# Design review: a minibinder for a DUF4442 domain-containing protein

The most distinctive feature of this site is a phenylalanine near the end of a strand, a greasy aromatic residue in a stretch crowded with charge. The target is a DUF4442 domain-containing protein from an Acidobacteriota bacterium, and the binder is a 69-residue minibinder. Structures and outcomes alike are computed, not measured: each verdict on binding is a prediction resting on a modelled interface.

Target sequence: MSWKDTLTVRTWALRNVFLLRFIKPRVSEVSDERCEIIIPLNWRTRRRDIHAMYLGAMCMGADVAGGLIAFRLVTAKKVPVSFVFKDIRGEFFKRAEDDVHFICEDGVRIQALLRRTLESGERQEETVNVIATVPSRLGAEPVARFELTLSVKKK

Starting binder sequence: SEKIGSITLRYGEDVDIIMSRAEKEGKSLEEAIEELAEEGEIELNFTEDKPAAIAAMALMVEAYVAANS

Backbone model:
Amino acid sequence: MSWKDTLTVRTWALRNVFLLRFIKPRVSEVSDERCEIIIPLNWRTRRRDIHAMYLGAMCMGADVAGGLIAFRLVTAKKVPVSFVFKDIRGEFFKRAEDDVHFICEDGVRIQALLRRTLESGERQEETVNVIATVPSRLGAEPVARFELTLSVKKK
Amino acid sequence: SEKIGSITLRYGEDVDIIMSRAEKEGKSLEEAIEELAEEGEIELNFTEDKPAAIAAMALMVEAYVAANS
């Protein structure tokens, strides 16, 4: 159950990026290892011309899913680093015609990134992977795949 | 792998180029993005839904600028 994590994401979005709050992402799961975000397909997130998720909403979902593990680790454990994504690369395979699940399983790689940043004292980077699925229609088949470059430096 | 299209947005480099093009020419972000993609300066590859992809990239640029202002 990730109700508290959903509130954390939505509250942060309200203070910092209102458009993300408007989309109303849900946190299905977040741990030190894995994150799953759900963006419902509805009037807020669909394209006006077809019954599919707006590509901007999909990119935002990938950003949250790819970043939430690092955000939790840094804030909960007060790790003295700052981080940003340097880029986002998205490949789209099928239109997303129902609620979309964004999954990042790179928590171990993110933890290693934080450690080597602290050890080296230099800015470090790692690729974070996110897949998007529409379980109601396509099961585990990806409708999109994203890579984001996570860049971390000591404060 | 079969795909409909792809987007790449480098938040430092591409955002700067997009914002500069829009400002210099008095154009919308969408117009700047469309031109830069045609010129090969940024990656936006869609055969269908290209206007939606351009709008998505414009939104990501605006969100990045808002988060870093």

That phenylalanine is the target's Phe92. Its strand carries Arg89 and Glu91, and Phe93, Lys94 and Arg95 follow in a loop. The starting binder lays its first strand, residues 4 to 10, alongside, pairing backbone to backbone with Ile88, Gly90 and Phe92. Its third helix covers a second patch, around the target's Leu19, Tyr54, Leu55, Gly56 and Met60. Between the two, binder residues Glu48 and Asp49 face the target's Arg47 and Arg95. This design is the first baseline, and each trial is compared with the baseline of the moment.

## 1. Trial 1: K3V and A53E

This trial pairs K3V, in the loop before the first strand, with A53E, on the third helix. The pair is disfavored by the calculation, and the baseline stays. Lys3 forms a salt bridge with the target's Glu91 and packs against Glu91 and Phe93; Val3 keeps the packing but not the charge pair. Residue 53 only grazes Leu55 before and after. Elsewhere, the binder's Phe46 loses its packing on Leu55 and Phe92, and that lost hydrophobic contact may be part of the cost. The two mutations cannot be separated here.

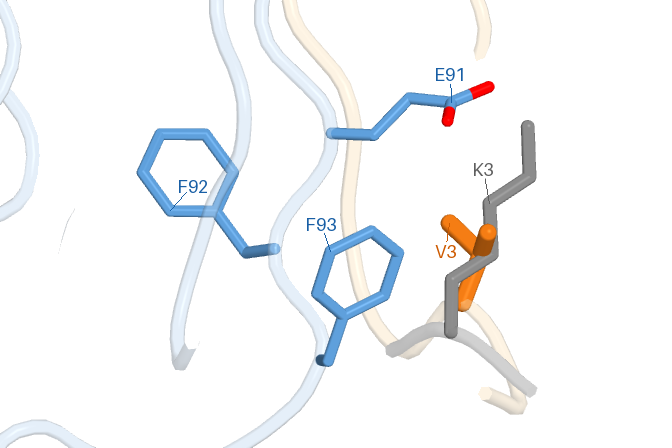
K3V beside the target's Glu91, Phe92 and Phe93, with the old side chain gray, the new one orange and the target's residues blue. Dashes in these pictures mark polar contacts in a single prediction; a bond that most other predictions lack is treated as absent in the text.

## 2. Trial 2: S20G

S20G trims a small polar side chain to nothing on the binder's first helix. The calculation is neutral on it, so the baseline is unchanged. Neither Ser20 nor Gly20 has a steady contact with the target, which probably explains why the predicted binding hardly responds.

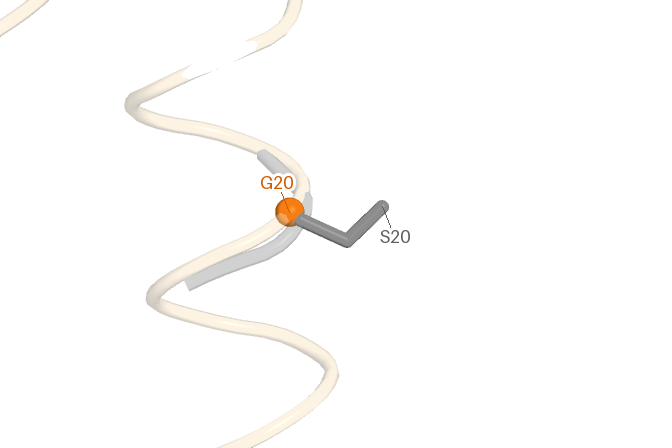
S20G on the binder's first helix, with no target residue close enough to be drawn.

## 3. Trial 3: I7V

I7V shortens a side chain in the middle of the first strand by one carbon. It is strongly disfavored by the calculation, and Ile7 stays in the baseline. Both residues pair through the backbone with the target's Gly90 and pack against Phe92, so the listed contacts do not account for so large a drop. Valine's smaller hydrophobic surface against Phe92 is a possible reason.

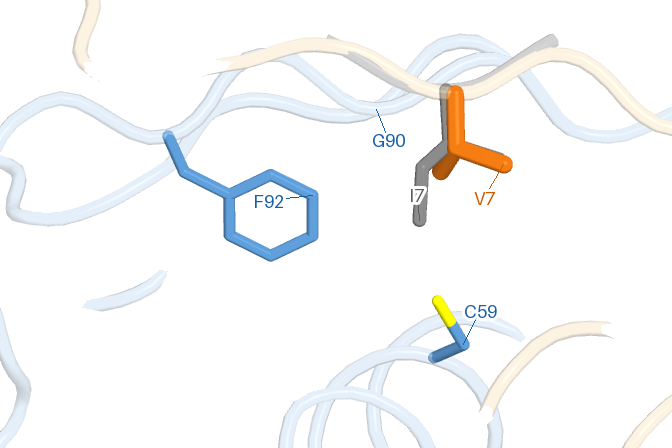
I7V beside the target's Cys59, Gly90 and Phe92.

## 4. Trial 4: I7L and Y11P

Here I7L, in the same strand position, comes with Y11P, in the loop just after that strand. Together they are strongly disfavored by the calculation, and neither is carried forward. Leu7 keeps the backbone pairing with Gly90 and the packing on Phe92. The visible damage is at position 11: Tyr11 packs on the target's Phe85, Lys86, Asp87 and Ile88 and pairs with Lys86 through the backbone, while Pro11 loses that pairing and makes only faint contact. Proline's lack of an aromatic ring probably contributes, though this trial alone cannot apportion the blame.

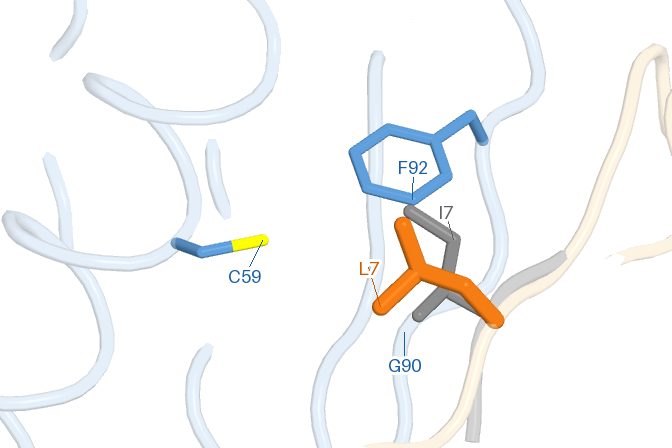
I7L, one of this trial's two mutations, beside the target's Cys59, Gly90 and Phe92.

## 5. Trial 5: Y11W and E48Q

Y11W swaps one aromatic for a larger one, and E48Q removes a negative charge in the loop after the binder's second strand. The combination is neutral by the calculation, so the baseline stands. Trp11 keeps the backbone pairing with the target's Lys86 and the packing on Lys86, Asp87 and Ile88, but gives up Phe85. Gln48 loses Glu48's salt bridge with Arg95 and only brushes it. The binder's Leu59 also drops its contact with Gly56. Keeping an aromatic at 11 may cushion these losses, but offsetting effects cannot be ruled out.

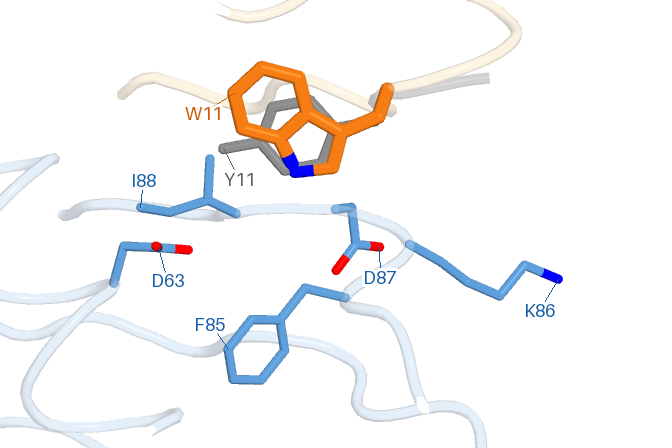
Y11W beside the target's Asp63, Phe85, Lys86, Asp87 and Ile88.

## 6. Trial 6: D49V

D49V replaces an acidic residue with a hydrophobic one, in the same loop as Glu48. It is strongly disfavored by the calculation, and Asp49 is retained. Asp49 forms salt bridges with both Arg47 and Arg95 of the target and packs on Arg47; Val49 barely meets Arg47. The likely reason is charge: valine cannot balance two arginines.

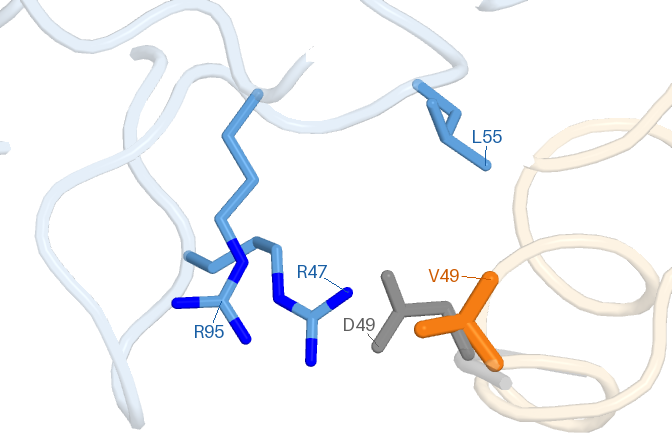
D49V beside the target's Arg47, Leu55 and Arg95.

## 7. Trial 7: E2Y and Y11H

E2Y sits in the binder's opening loop, and Y11H returns to the position facing Phe85 and Lys86. The pair is strongly disfavored by the calculation, and the baseline holds. Tyr2 grazes the target's Phe93 no more firmly than Glu2 did. His11 keeps the backbone pairing with Lys86 and adds a side-chain hydrogen bond to the backbone of Phe85, but loses its packing on Asp87 and Ile88. Lys3 also lets go of Phe93, and Thr8 of Arg89. Histidine's smaller, more polar ring may suit this surface less well, though E2Y could share the blame.

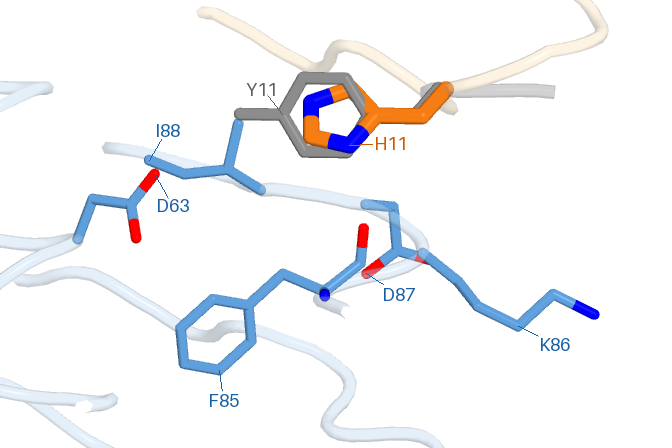
Y11H beside the target's Asp63, Phe85, Lys86, Asp87 and Ile88.

## 8. Trial 8: I4L

I4L exchanges one hydrophobic residue for another of equal size at the start of the first strand. It is favored by the calculation, and Leu4 joins the baseline. Before and after, residue 4 pairs through the backbone with the target's Phe92 and packs on Phe92, Phe93, Lys94 and Arg95. The contacts therefore do not explain the gain; a better fit of leucine's differently branched side chain is only a possibility.

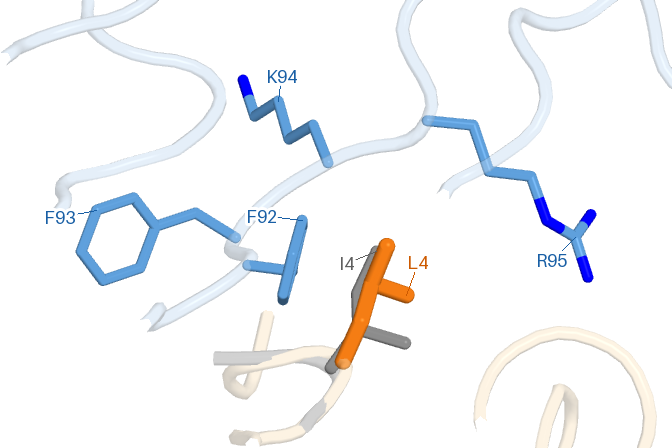
I4L beside the target's Phe92, Phe93, Lys94 and Arg95.

## 9. Trial 9: K3Y

K3Y puts an aromatic residue where the binder's lysine faces Glu91. The calculation is neutral, and Lys3 remains. The salt bridge with Glu91 disappears, while packing on the target's Phe93 persists. At a distance, the binder's Leu59 gains contact with the target's Met60. Tyrosine's aromatic surface beside Phe93 may make up for the lost charge pair.

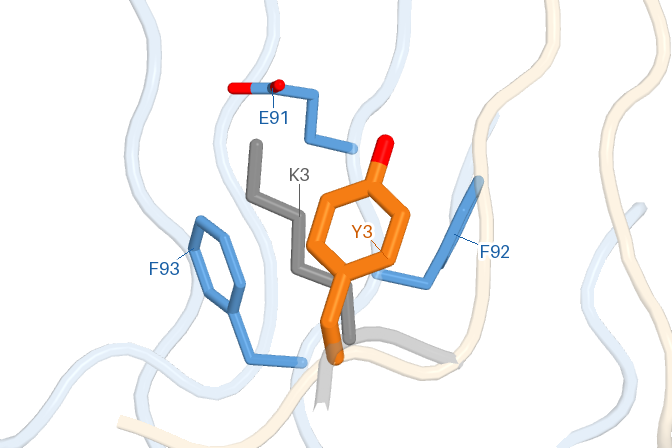
K3Y beside the target's Glu91, Phe92 and Phe93.

## 10. Trial 10: A52M and A56I

Both mutations enlarge alanines on the third helix: A52M near its start and A56I one turn further on. Together they are strongly disfavored by the calculation, and both alanines stay. In the baseline, Ala52 lightly touches the target's Arg47, Tyr54 and Leu55, and Ala56 packs on Leu55. With the larger residues, the model no longer places the binder reliably, so there are no new contacts to interpret. Too much hydrophobic bulk is a plausible cause, but which mutation matters more is unknown.

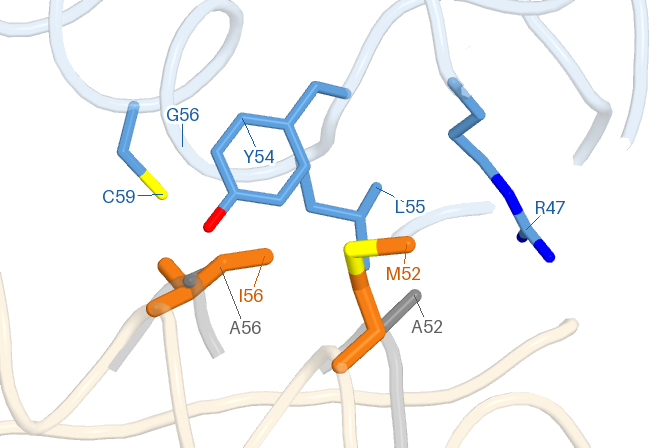
A56I and A52M beside the target's Arg47, Tyr54, Leu55, Gly56 and Cys59.

## 11. Trial 11: A53I

A53I adds a branched hydrophobic side chain to the same helix. It is disfavored by the calculation, so Ala53 is kept. Ile53 does gain packing on the target's Leu55, which Ala53 barely reaches. In exchange, the binder's Phe46 loses its contacts with both Leu55 and Phe92, the same loss seen when A53E was tried with K3V. The larger side chain may be displacing a more valuable aromatic contact.

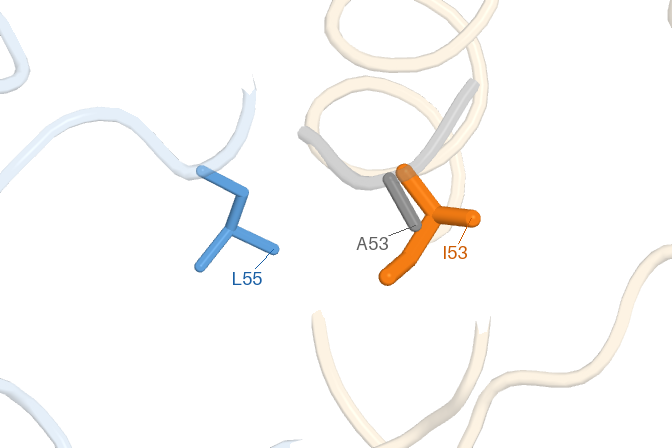
A53I beside the target's Leu55.

## 12. Trial 12: I7L and K24R

I7L comes back, this time with K24R, a swap of one positive residue for another on the first helix. The pair is favored by the calculation, and both mutations enter the baseline. Leu7 retains Ile7's backbone pairing with the target's Gly90 and its packing on Phe92. Neither Lys24 nor Arg24 has a steady target contact. Leucine does preserve the hydrophobic size that valine lacks, but the contacts do not explain the improvement, and the credit cannot be divided between the two.

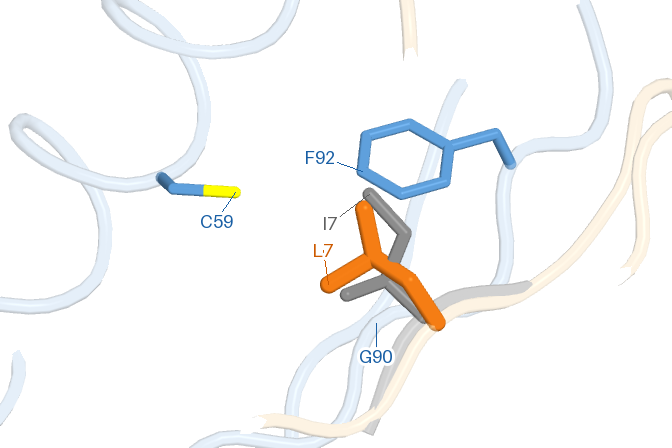
I7L, one of this trial's two mutations, beside the target's Cys59, Gly90 and Phe92.

## 13. Trial 13: A52D

A52D places a small acidic residue near the start of the third helix. It is favored by the calculation, and Asp52 joins the baseline. Where Ala52 made only light contact, Asp52 packs on the target's Arg47, Tyr54 and Leu55, and its side chain hydrogen-bonds to the backbone of Leu55. The binder's Leu59 gains Gly56 but loses Tyr54, its Met60 gains Ile88, and Ala55 gives up a backbone hydrogen bond to Tyr54. A negative charge close to Arg47 probably helps, though no salt bridge is modelled between them.

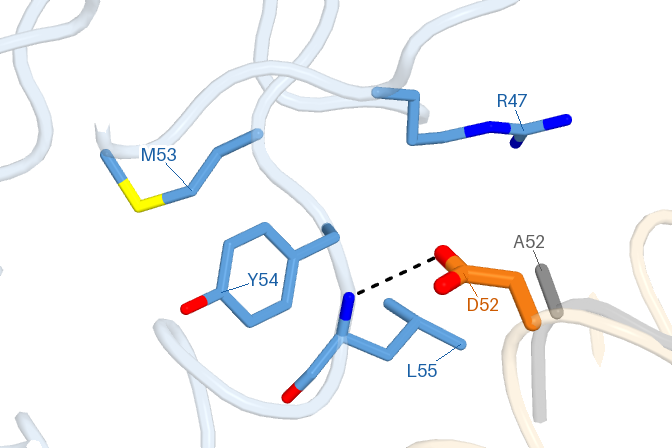
A52D beside the target's Arg47, Met53, Tyr54 and Leu55.

## 14. Trial 14: Y11F

Y11F removes only the hydroxyl group from the tyrosine after the first strand. The calculation is neutral, and Tyr11 remains. Phe11 keeps every listed contact: packing on the target's Phe85, Lys86, Asp87 and Ile88, and backbone pairing with Lys86. The aromatic ring appears to matter more here than the hydroxyl.

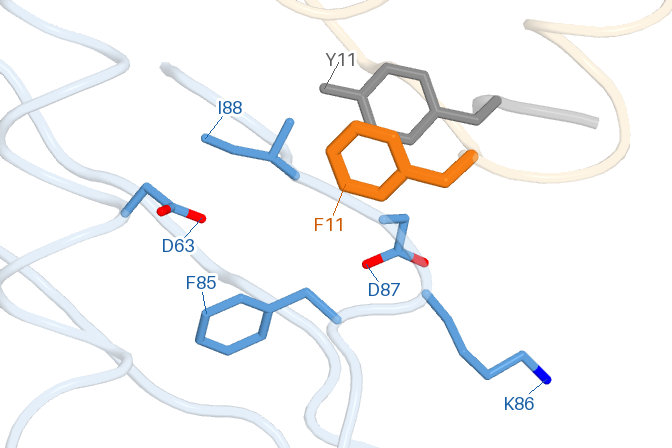
Y11F beside the target's Asp63, Phe85, Lys86, Asp87 and Ile88.

## 15. Trial 15: L59R

L59R puts a long, charged side chain in the helical patch. Again the calculation is neutral, and Leu59 stays. Leu59 packs on the target's Leu19, Gly56 and Met60; Arg59 holds on to Leu19 alone, and the binder's own Met60 loses Ile88. The listed losses would suggest a penalty, so the contacts do not explain why none is predicted.

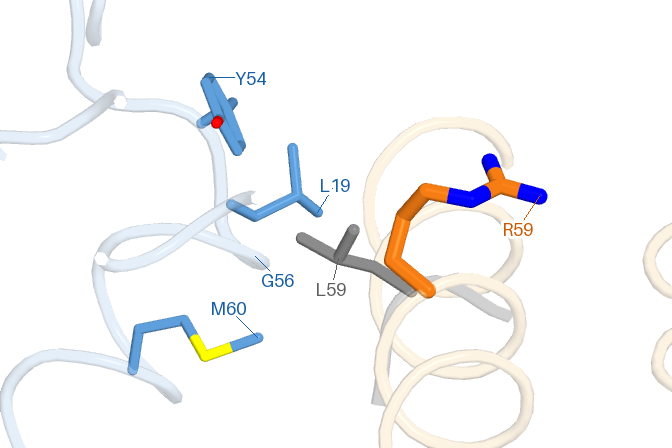
L59R beside the target's Leu19, Tyr54, Gly56 and Met60.

## 16. Trial 16: Y11P

Y11P is now tested by itself. It is disfavored by the calculation, and the baseline keeps Tyr11. Pro11 still packs on the target's Lys86 and Asp87, but loses Phe85, Ile88 and the backbone pairing with Lys86. The missing aromatic ring is a likely part of the cost, which makes Y11P a probable contributor to the poor result when it accompanied I7L.

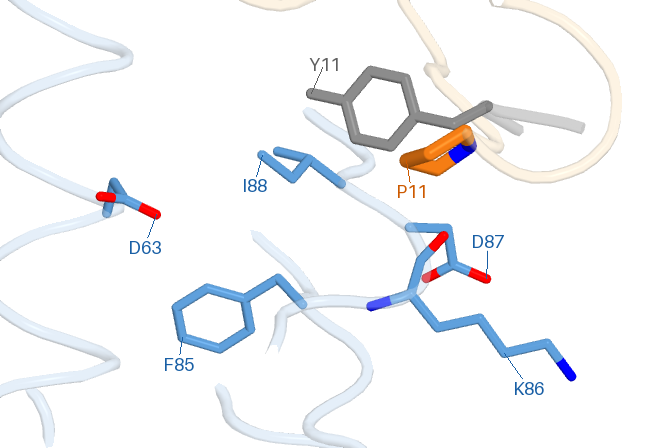
Y11P beside the target's Asp63, Phe85, Lys86, Asp87 and Ile88.

## The resulting design

The best design carries I4L, I7L, K24R and A52D. It is strongly favored over the starting design by the calculation, and its interface is modelled with confidence.

Final binder sequence: SEKLGSLTLRYGEDVDIIMSRAEREGKSLEEAIEELAEEGEIELNFTEDKPDAIAAMALMVEAYVAANS

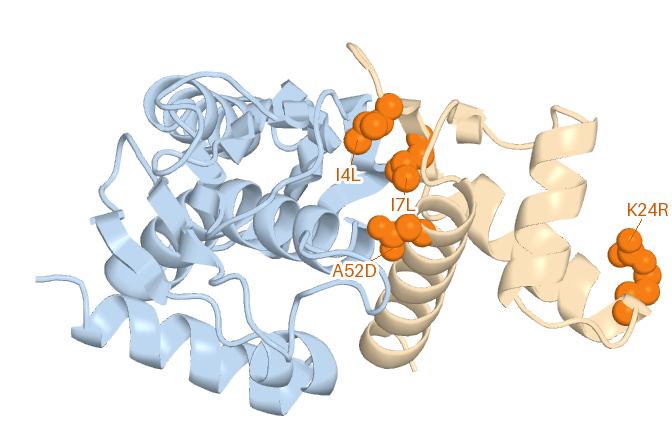
The whole final complex, with the target pale blue, the binder pale orange and the side chains that differ from the start as orange spheres.

## What this target wants from a binder

The predictions favor a strand that pairs with the target's Ile88, Gly90 and Phe92 and offers full-sized hydrophobic side chains. Leucine is favored at binder position 4. At position 7 it is favored alongside K24R, while the shorter valine is strongly disfavored.

Position 11 wants an aromatic. Tyrosine and phenylalanine are equivalent in the calculation, and tryptophan is tolerated alongside E48Q. Proline is best avoided; histidine is doubtful, having been tried only with E2Y.

Facing the target's Arg47 and Arg95, acidic residues suit the site. Asp49 looks essential among the residues tried, and Asp52 adds to the predicted binding. Glu48 seems less critical, since its loss with Y11W is neutral.

On the third helix, position 53 is best left as alanine: isoleucine is disfavored, as is glutamate when paired with K3V. Large hydrophobic residues at 52 and 56 together are also best avoided. Position 59 accepts leucine or arginine, and position 3 accepts lysine or tyrosine, so both leave some freedom for the next design.